# Antibody contacts with a heavy metal transport/detoxification protein

## The starting interface

The starting design was an antibody Fv lying across the strands and a short helical turn of its target, a heavy metal transport/detoxification protein.

Target: MEKASMYIFGMSCAGCVASVKMALEDVPGVKHAAVDLEQCMAVVEYEAPATVEQLEMAVKEAGFTVEK

Starting design: VH: EVQLLESGGGLVQPGGSLRLSCAASGFTFDTYFMSWVRQAPGKGLEWVSSIFVELDVTYYADSVKGRFTISRDNSKNTLYLQMNSLRAEDTAVYYCARQDSYEDSETGGLGVWGQGTTVTVSS VL: QAVLTQPASLSASPGASASLTCTLRSGIRLGDYFIYWYQQKPGSPPQYLLRYKSDSNKQQGSGVPSRFSGSKDASANAGILLISGLQSEDEADYYCMIYYRGQAVFGGGTKLTVL

Modelled complex:
Amino acid sequence: MEKASMYIFGMSCAGCVASVKMALEDVPGVKHAAVDLEQCMAVVEYEAPATVEQLEMAVKEAGFTVEK
Amino acid sequence: EVQLLESGGGLVQPGGSLRLSCAASGFTFDTYFMSWVRQAPGKGLEWVSSIFVELDVTYYADSVKGRFTISRDNSKNTLYLQMNSLRAEDTAVYYCARQDSYEDSETGGLGVWGQGTTVTVSS
Amino acid sequence: QAVLTQPASLSASPGASASLTCTLRSGIRLGDYFIYWYQQKPGSPPQYLLRYKSDSNKQQGSGVPSRFSGSKDASANAGILLISGLQSEDEADYYCMIYYRGQAVFGGGTKLTVL
Repeated sequence: MEKASMYIFGMSCAGCVASVKMALEDVPGVKHAAVDLEQCMAVVEYEAPATVEQLEMAVKEAGFTVEK
Repeated sequence: EVQLLESGGGLVQPGGSLRLSCAASGFTFDTYFMSWVRQAPGKGLEWVSSIFVELDVTYYADSVKGRFTISRDNSKNTLYLQMNSLRAEDTAVYYCARQDSYEDSETGGLGVWGQGTTVTVSS
Repeated sequence: QAVLTQPASLSASPGASASLTCTLRSGIRLGDYFIYWYQQKPGSPPQYLLRYKSDSNKQQGSGVPSRFSGSKDASANAGILLISGLQSEDEADYYCMIYYRGQAVFGGGTKLTVL
């Protein structure tokens, strides 16, 4: 079980938070994602087969900018 | 009513240890970011450590990394700061603070603060 | 890393306005972040005043008078706290803060004197 912090920009409301949370939790191997609008951050608990690269791609495909 | 109450401060020699407690009431803090912020006498605010309680993810200022440990006991609704290898520069008032949710339109950032507990590190 | 710089002190007359600046140093663009402002009086913990990201994304703290407002100067990469109609009770220390990579980064604070 691994944890990652991701820094996410472009989120402006609760709908954006929900979209990012759903996109992250849909990645196979993700156990839980918590998304914080004010901190511009998500914290993700995951295991194989999920990878950080897949998590970042999921956020980008949801329409948001990601920094590591 | 949301409240934070710090305790555990005191006088300690350099190299010593203390554990601070922050009792939370009026909310269940298991889904919040909780922080310790300190203020040396006559100085500004300095962030020390934070924990995202839900996932037990922790963050530390470089000045305390390796010496301080943030933790919690959800059954007691209490945040802790274990401080080891204390130095004179750790002398400060230590505040417990809660990040308010963006969903709470009346508050934001570190919106709830305790009264502080004083740590003095002196020979 | 993120560093916020504030002038150490500022004086202004009752009824006038004070403009408190908070400059983000380094290659970090302040426009991407909420800037938070706190007021602290002697012997008390800090109190949240307001946050500002843009005119469409800002929030006033509960009970904070509307004469306190936030803005940014993009060319200076700085946040601004404007206090209009200064009152004697506004004499306090003021801190800015941003969240940056899980950290709560504070500026050094400005002591506002009203005289």

Numbering is sequential along each chain, with antibody residues marked heavy or light. CDR-H2 covered the strand face around target Ala34, Met41 and Val43. CDR-H3 and the light chain surrounded target Glu38 and Gln39, while light-chain loops also reached target Tyr7 and Phe9.

All structures and outcomes came from computation, and none was measured experimentally. Each trial was built on and compared with the template, the best design so far.

## CDR-L1, CDR-H1 and CDR-H3

In trial 1, light Tyr33→Met sharply decreased predicted affinity. The tyrosine had rested against target Phe9, and the variant could not be placed reliably. Flexible methionine may have been a poor substitute in an aromatic pairing.

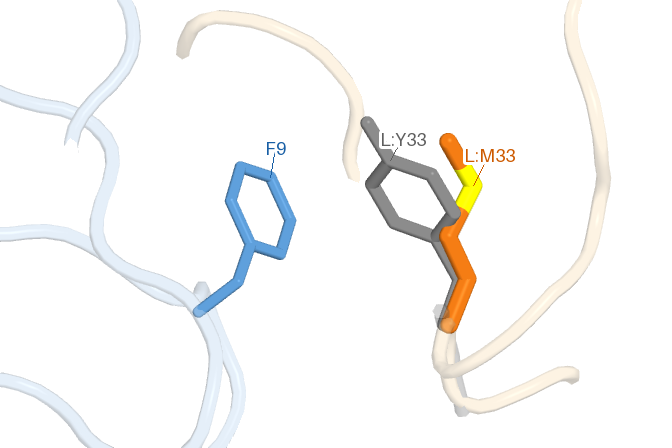
Light Tyr33→Met is overlaid on the template's pose near target Phe9, with the old side chain gray, the new one orange and the target blue. In every panel, a dashed line is a polar contact in that particular model; the discussion ignores those that don't recur across predictions.

Trial 2, heavy Ser101→Tyr, also brought a large decrease in predicted affinity. Serine had only grazed target Glu38, and no dependable binding mode emerged with tyrosine. That faint contact did not explain the loss.

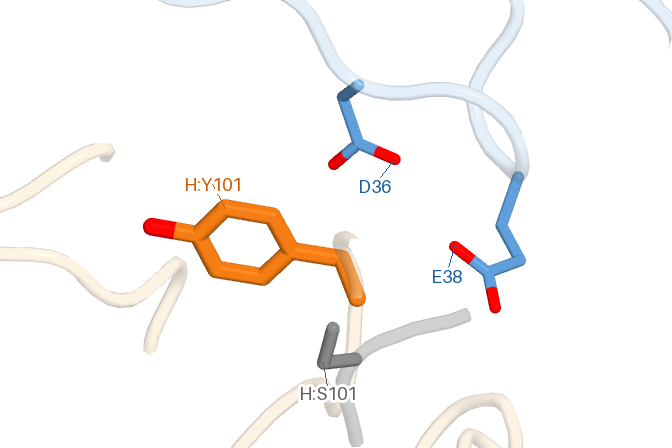
Heavy Ser101→Tyr is shown with target Asp36 and Glu38.

Trial 3 combined heavy Phe29→Ile, Phe33→Tyr and Asp100→His, and predicted affinity increased. Heavy position 29 made no lasting contact either way, and heavy Tyr33 kept the packing against target Gln39 and Met41. Whereas heavy Asp100 had merely brushed target Glu38, histidine packed against target Asp36 and Glu38 and hydrogen-bonded to Asp36. Heavy Gln99 lost its hydrogen bonds to the target. Removing a negative charge beside two acids plausibly helped, although this trial could not apportion credit. All three replacements entered the template.

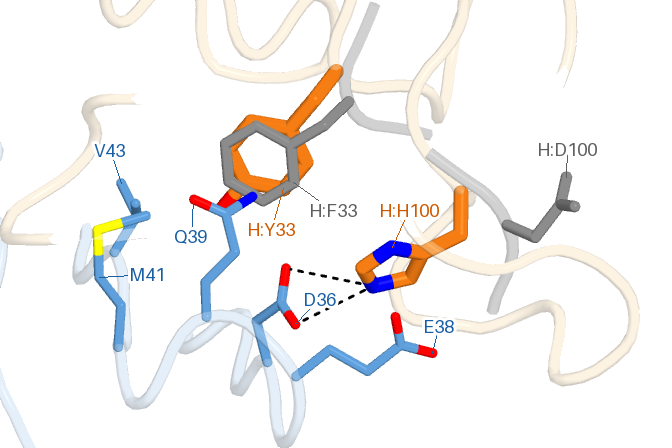
Heavy Phe33→Tyr and Asp100→His are shown with target Asp36, Glu38, Gln39, Met41 and Val43.

Trial 4 repeated heavy Ser101→Tyr on the new template, where it increased predicted affinity and was kept. Neither residue touched the target consistently, so contacts offered no explanation. The contrast with trial 2 suggested a dependence on the surrounding sequence, perhaps the adjacent heavy His100.

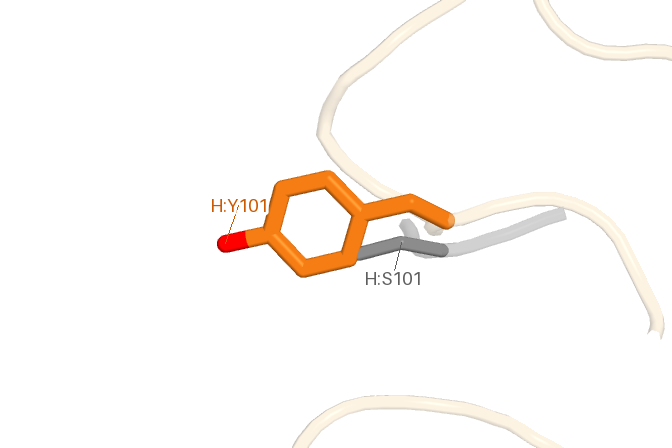
Heavy Ser101→Tyr is shown with no target residue close enough to draw.

## CDR-L3 and the heavy-chain loops

With light Arg101→Ala in trial 5, predicted affinity decreased steeply. Arginine had lain against target Tyr7 and hydrogen-bonded to the backbone of target Lys68. Alanine scarcely reached Tyr7, apparently lacking the length for one role and the donor group for the other.

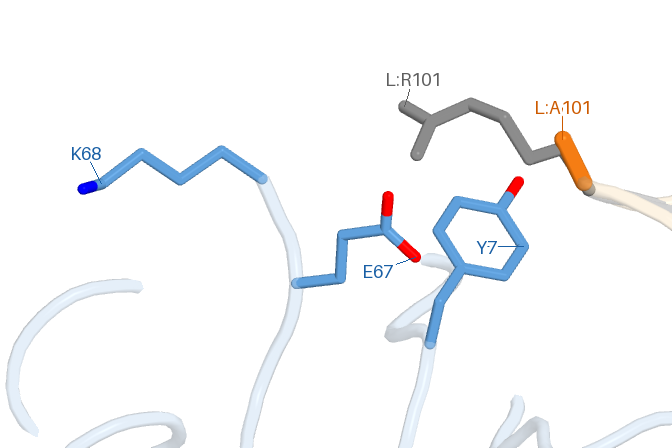
Light Arg101→Ala is shown with target Tyr7, Glu67 and Lys68.

Heavy Thr107→Glu, in trial 6, increased predicted affinity and was carried forward. Threonine had marginally touched target Glu38, and glutamate made no persistent contact. However, heavy Gly109 regained the backbone hydrogen bond to Glu38 seen at the start, suggesting an indirect effect through loop shape.

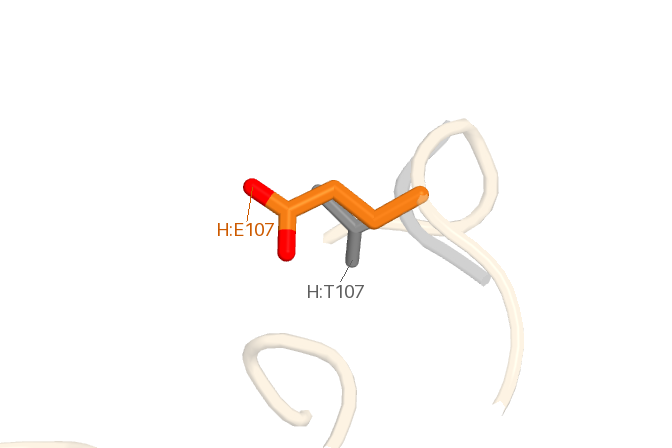
Heavy Thr107→Glu is shown with no target residue within drawing range.

In trial 7, heavy Tyr33→Gly decreased predicted affinity. Removing the ring abolished its packing against target Gln39 and Met41. Heavy Phe52 picked up contacts with target Asp36 and Met41, but these apparently did not compensate.

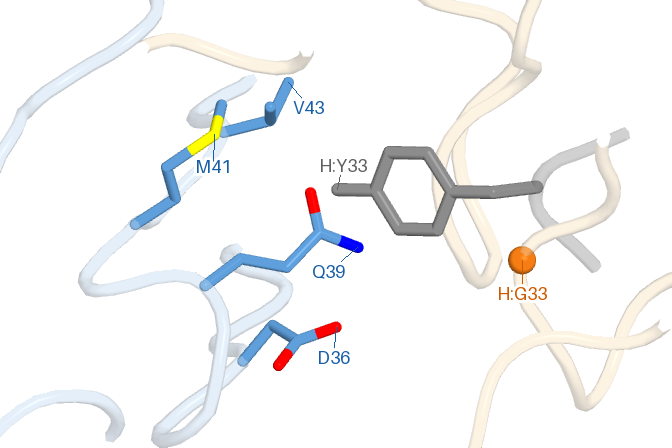
Heavy Tyr33→Gly is shown with target Asp36, Gln39, Met41 and Val43.

Trial 8 joined heavy Leu55→Phe, heavy His100→Asp and light Arg101→Phe, and predicted affinity decreased greatly. The leucine had packed against target His32, Val43 and Glu45, the histidine had engaged target Asp36 and Glu38, and the arginine had spanned target Tyr7 and Lys68. The variant had no reliable placement, and the loss could not be assigned to one replacement.

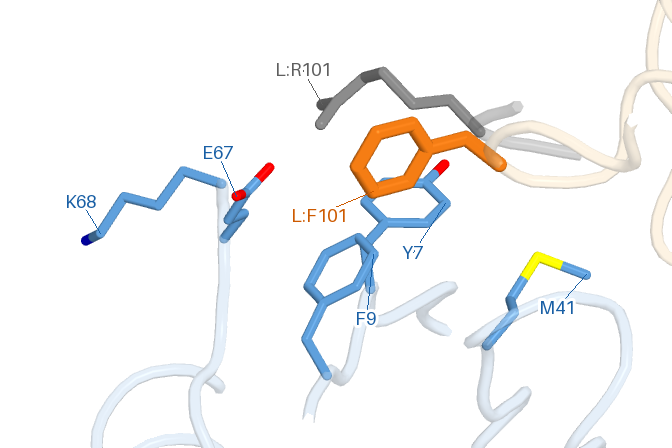
Light Arg101→Phe is overlaid on the template's pose near target Tyr7, Phe9, Met41, Glu67 and Lys68.

Light Arg101→Gly, alone in trial 9, produced a large decrease in predicted affinity. The modelled complex was uncertain, but glycine had no side chain to reach target Tyr7 or Lys68, consistent with the alanine result.

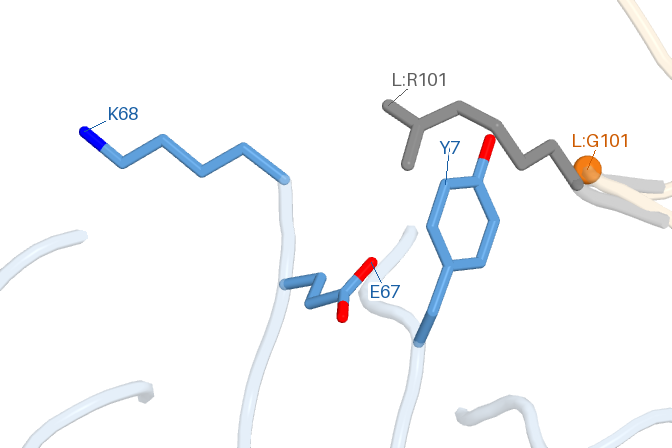
Light Arg101→Gly is shown with target Tyr7, Glu67 and Lys68.

## The strand face and the helical turn

After heavy Phe52→Tyr in trial 10, predicted affinity decreased sharply. Phenylalanine had covered nonpolar target Ala34 and Val43. Tyrosine instead packed against target Asp36 and Met41 and hydrogen-bonded to Asp36 and Gln39, while heavy Tyr102 lost its packing. The hydroxyl seemed to draw the ring off a hydrophobic patch worth more than the new bonds.

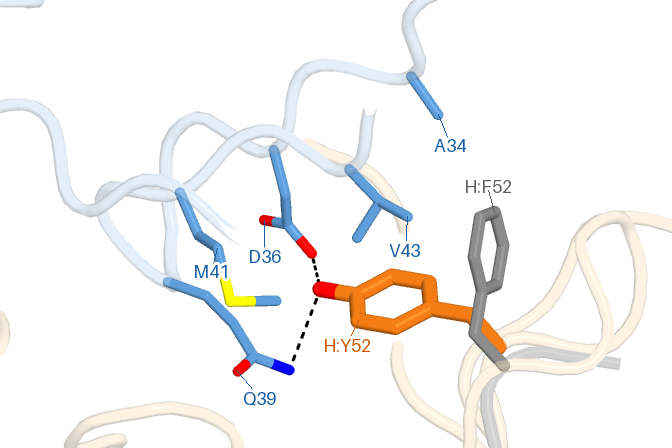
Heavy Phe52→Tyr is shown with target Ala34, Asp36, Gln39, Met41 and Val43.

Together, heavy Ser105→His, light Phe34→His and light Arg101→Trp greatly decreased predicted affinity in trial 11. The serine had skimmed target Glu38, the phenylalanine had packed against it, and the arginine had held target Tyr7 and Lys68. No trustworthy pose emerged. Losing the arginine was a plausible contributor, though it was not isolated here.

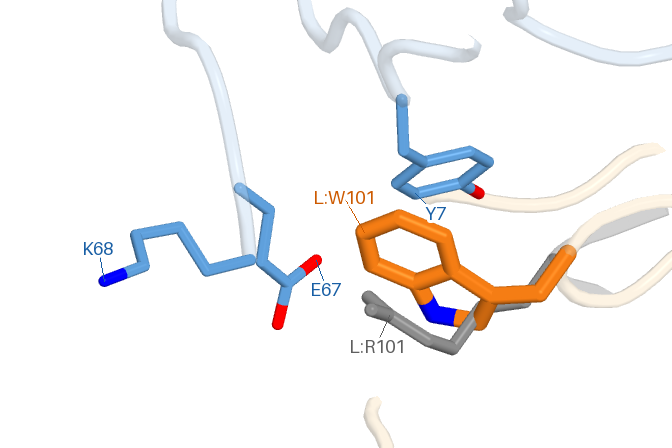
Light Arg101→Trp is shown with target Tyr7, Glu67 and Lys68.

Trial 12, heavy Tyr59→Ala, led to a steep decrease in predicted affinity. Tyrosine had supplied both a hydrogen bond to target Ser5 and packing against target Met41. Alanine kept neither, and heavy Tyr33 also lost contact with Met41.

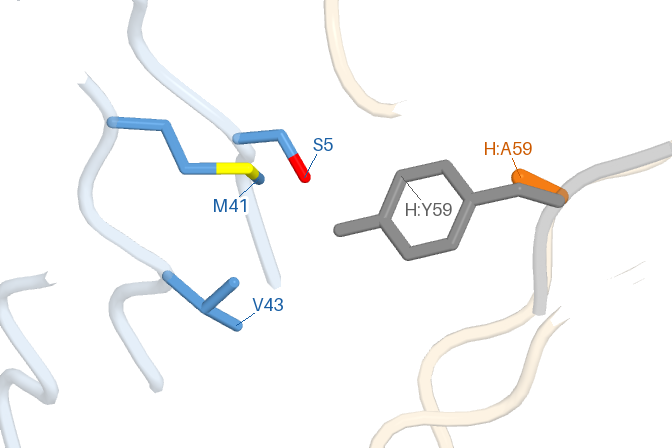
Heavy Tyr59→Ala is shown with target Ser5, Met41 and Val43.

With heavy Phe52→Leu in trial 13, predicted affinity decreased. Leucine retained contact with target Val43 but not Ala34. Partial coverage of this patch may explain why it cost less than tyrosine, which had left both residues.

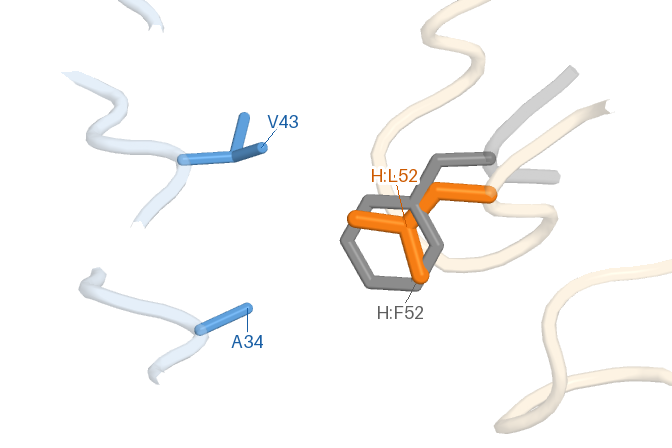
Heavy Phe52→Leu is shown with target Ala34 and Val43.

Heavy Tyr102→Pro decreased predicted affinity in trial 14. The template's tyrosine had leaned on target Ala34 and Asp36, whereas proline made no stable contact and may also have constrained the loop.

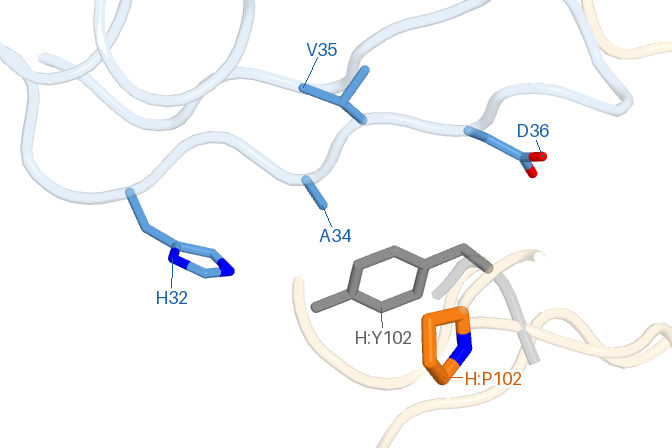
Heavy Tyr102→Pro is shown with target His32, Ala34, Val35 and Asp36.

In trial 15, light Phe34→Asn caused a large decrease in predicted affinity. Ring packing against target Glu38 gave way to a hydrogen bond with its backbone. Light Tyr36 also stopped packing against Glu38, and heavy Tyr33 against target Gln39, suggesting that the ring had supported a wider fit around the turn.

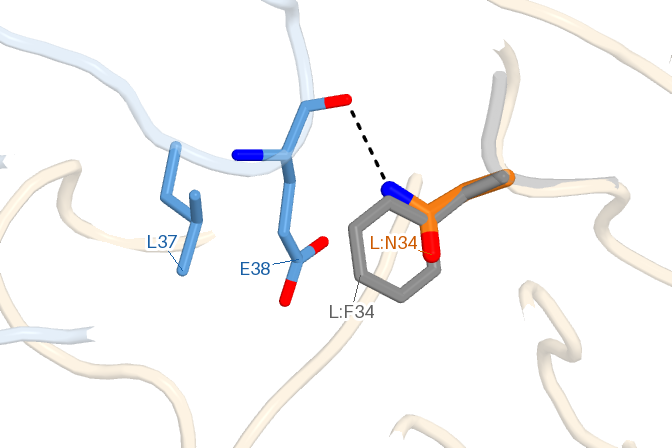
Light Phe34→Asn is shown with target Leu37 and Glu38.

Trial 16 made the reversion heavy His100→Asp alone, and predicted affinity decreased sharply. The hydrogen bond and packing with target Asp36 vanished, leaving only a glancing contact with target Glu38. Heavy Phe52 and Tyr102 also lost target Ala34. This isolated the value of histidine over aspartate in this template and was consistent with repulsion between acids.

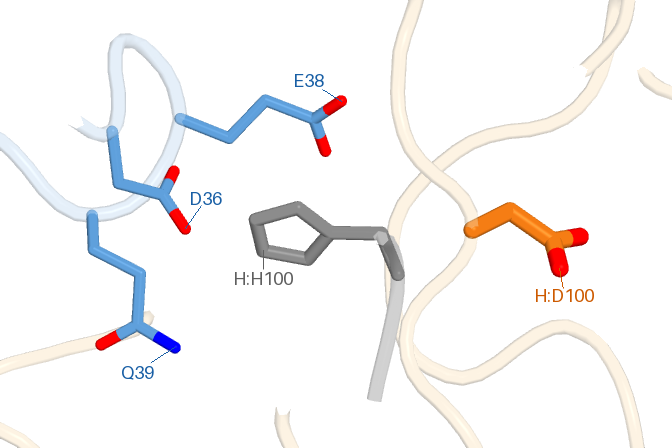
Heavy His100→Asp is shown with target Asp36, Glu38 and Gln39.

## The whole interface

The best design was the template from trial 6, carrying heavy Phe29→Ile, Phe33→Tyr, Asp100→His, Ser101→Tyr and Thr107→Glu with an unchanged light chain. Its interface was confidently modelled, and predicted affinity had increased greatly over the start.

Final design: VH: EVQLLESGGGLVQPGGSLRLSCAASGFTIDTYYMSWVRQAPGKGLEWVSSIFVELDVTYYADSVKGRFTISRDNSKNTLYLQMNSLRAEDTAVYYCARQHYYEDSEEGGLGVWGQGTTVTVSS VL: QAVLTQPASLSASPGASASLTCTLRSGIRLGDYFIYWYQQKPGSPPQYLLRYKSDSNKQQGSGVPSRFSGSKDASANAGILLISGLQSEDEADYYCMIYYRGQAVFGGGTKLTVL

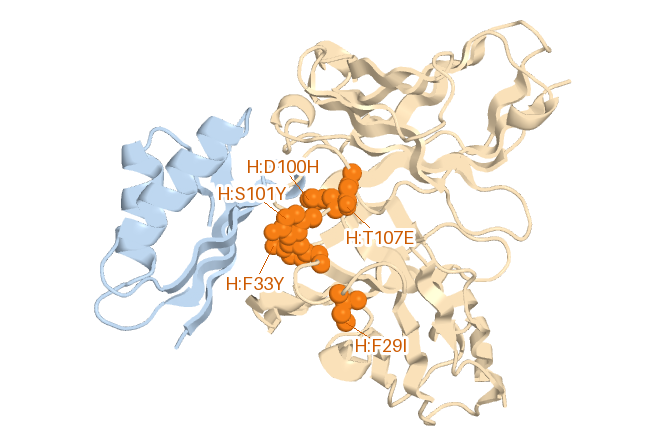
The final complex is shown with the target pale blue, the antibody pale orange and side chains differing from the start as orange spheres.

On the target's strand face, the predictions favored aromatic coverage: phenylalanine at heavy 52 over Ala34 and Val43, a ring at heavy 33 against Met41 and nearby Gln39, tyrosine at heavy 59 for Ser5 and Met41, and tyrosine at heavy 102 beside Ala34 and Asp36. Around acidic target Asp36 and Glu38, they favored heavy His100 and light Phe34, alongside a salt bridge from light Arg51 that was never varied. They also favored light Tyr33 against target Phe9, and the long, hydrogen-bonding light Arg101 at target Tyr7 and Lys68.

The predictions disfavored aspartate at heavy 100, shrinking these contact side chains, and trading ring packing for new hydrogen bonds. CDR-H3 positions without steady contacts also mattered, and heavy 101 showed that such a replacement had to be judged on the template that carried it.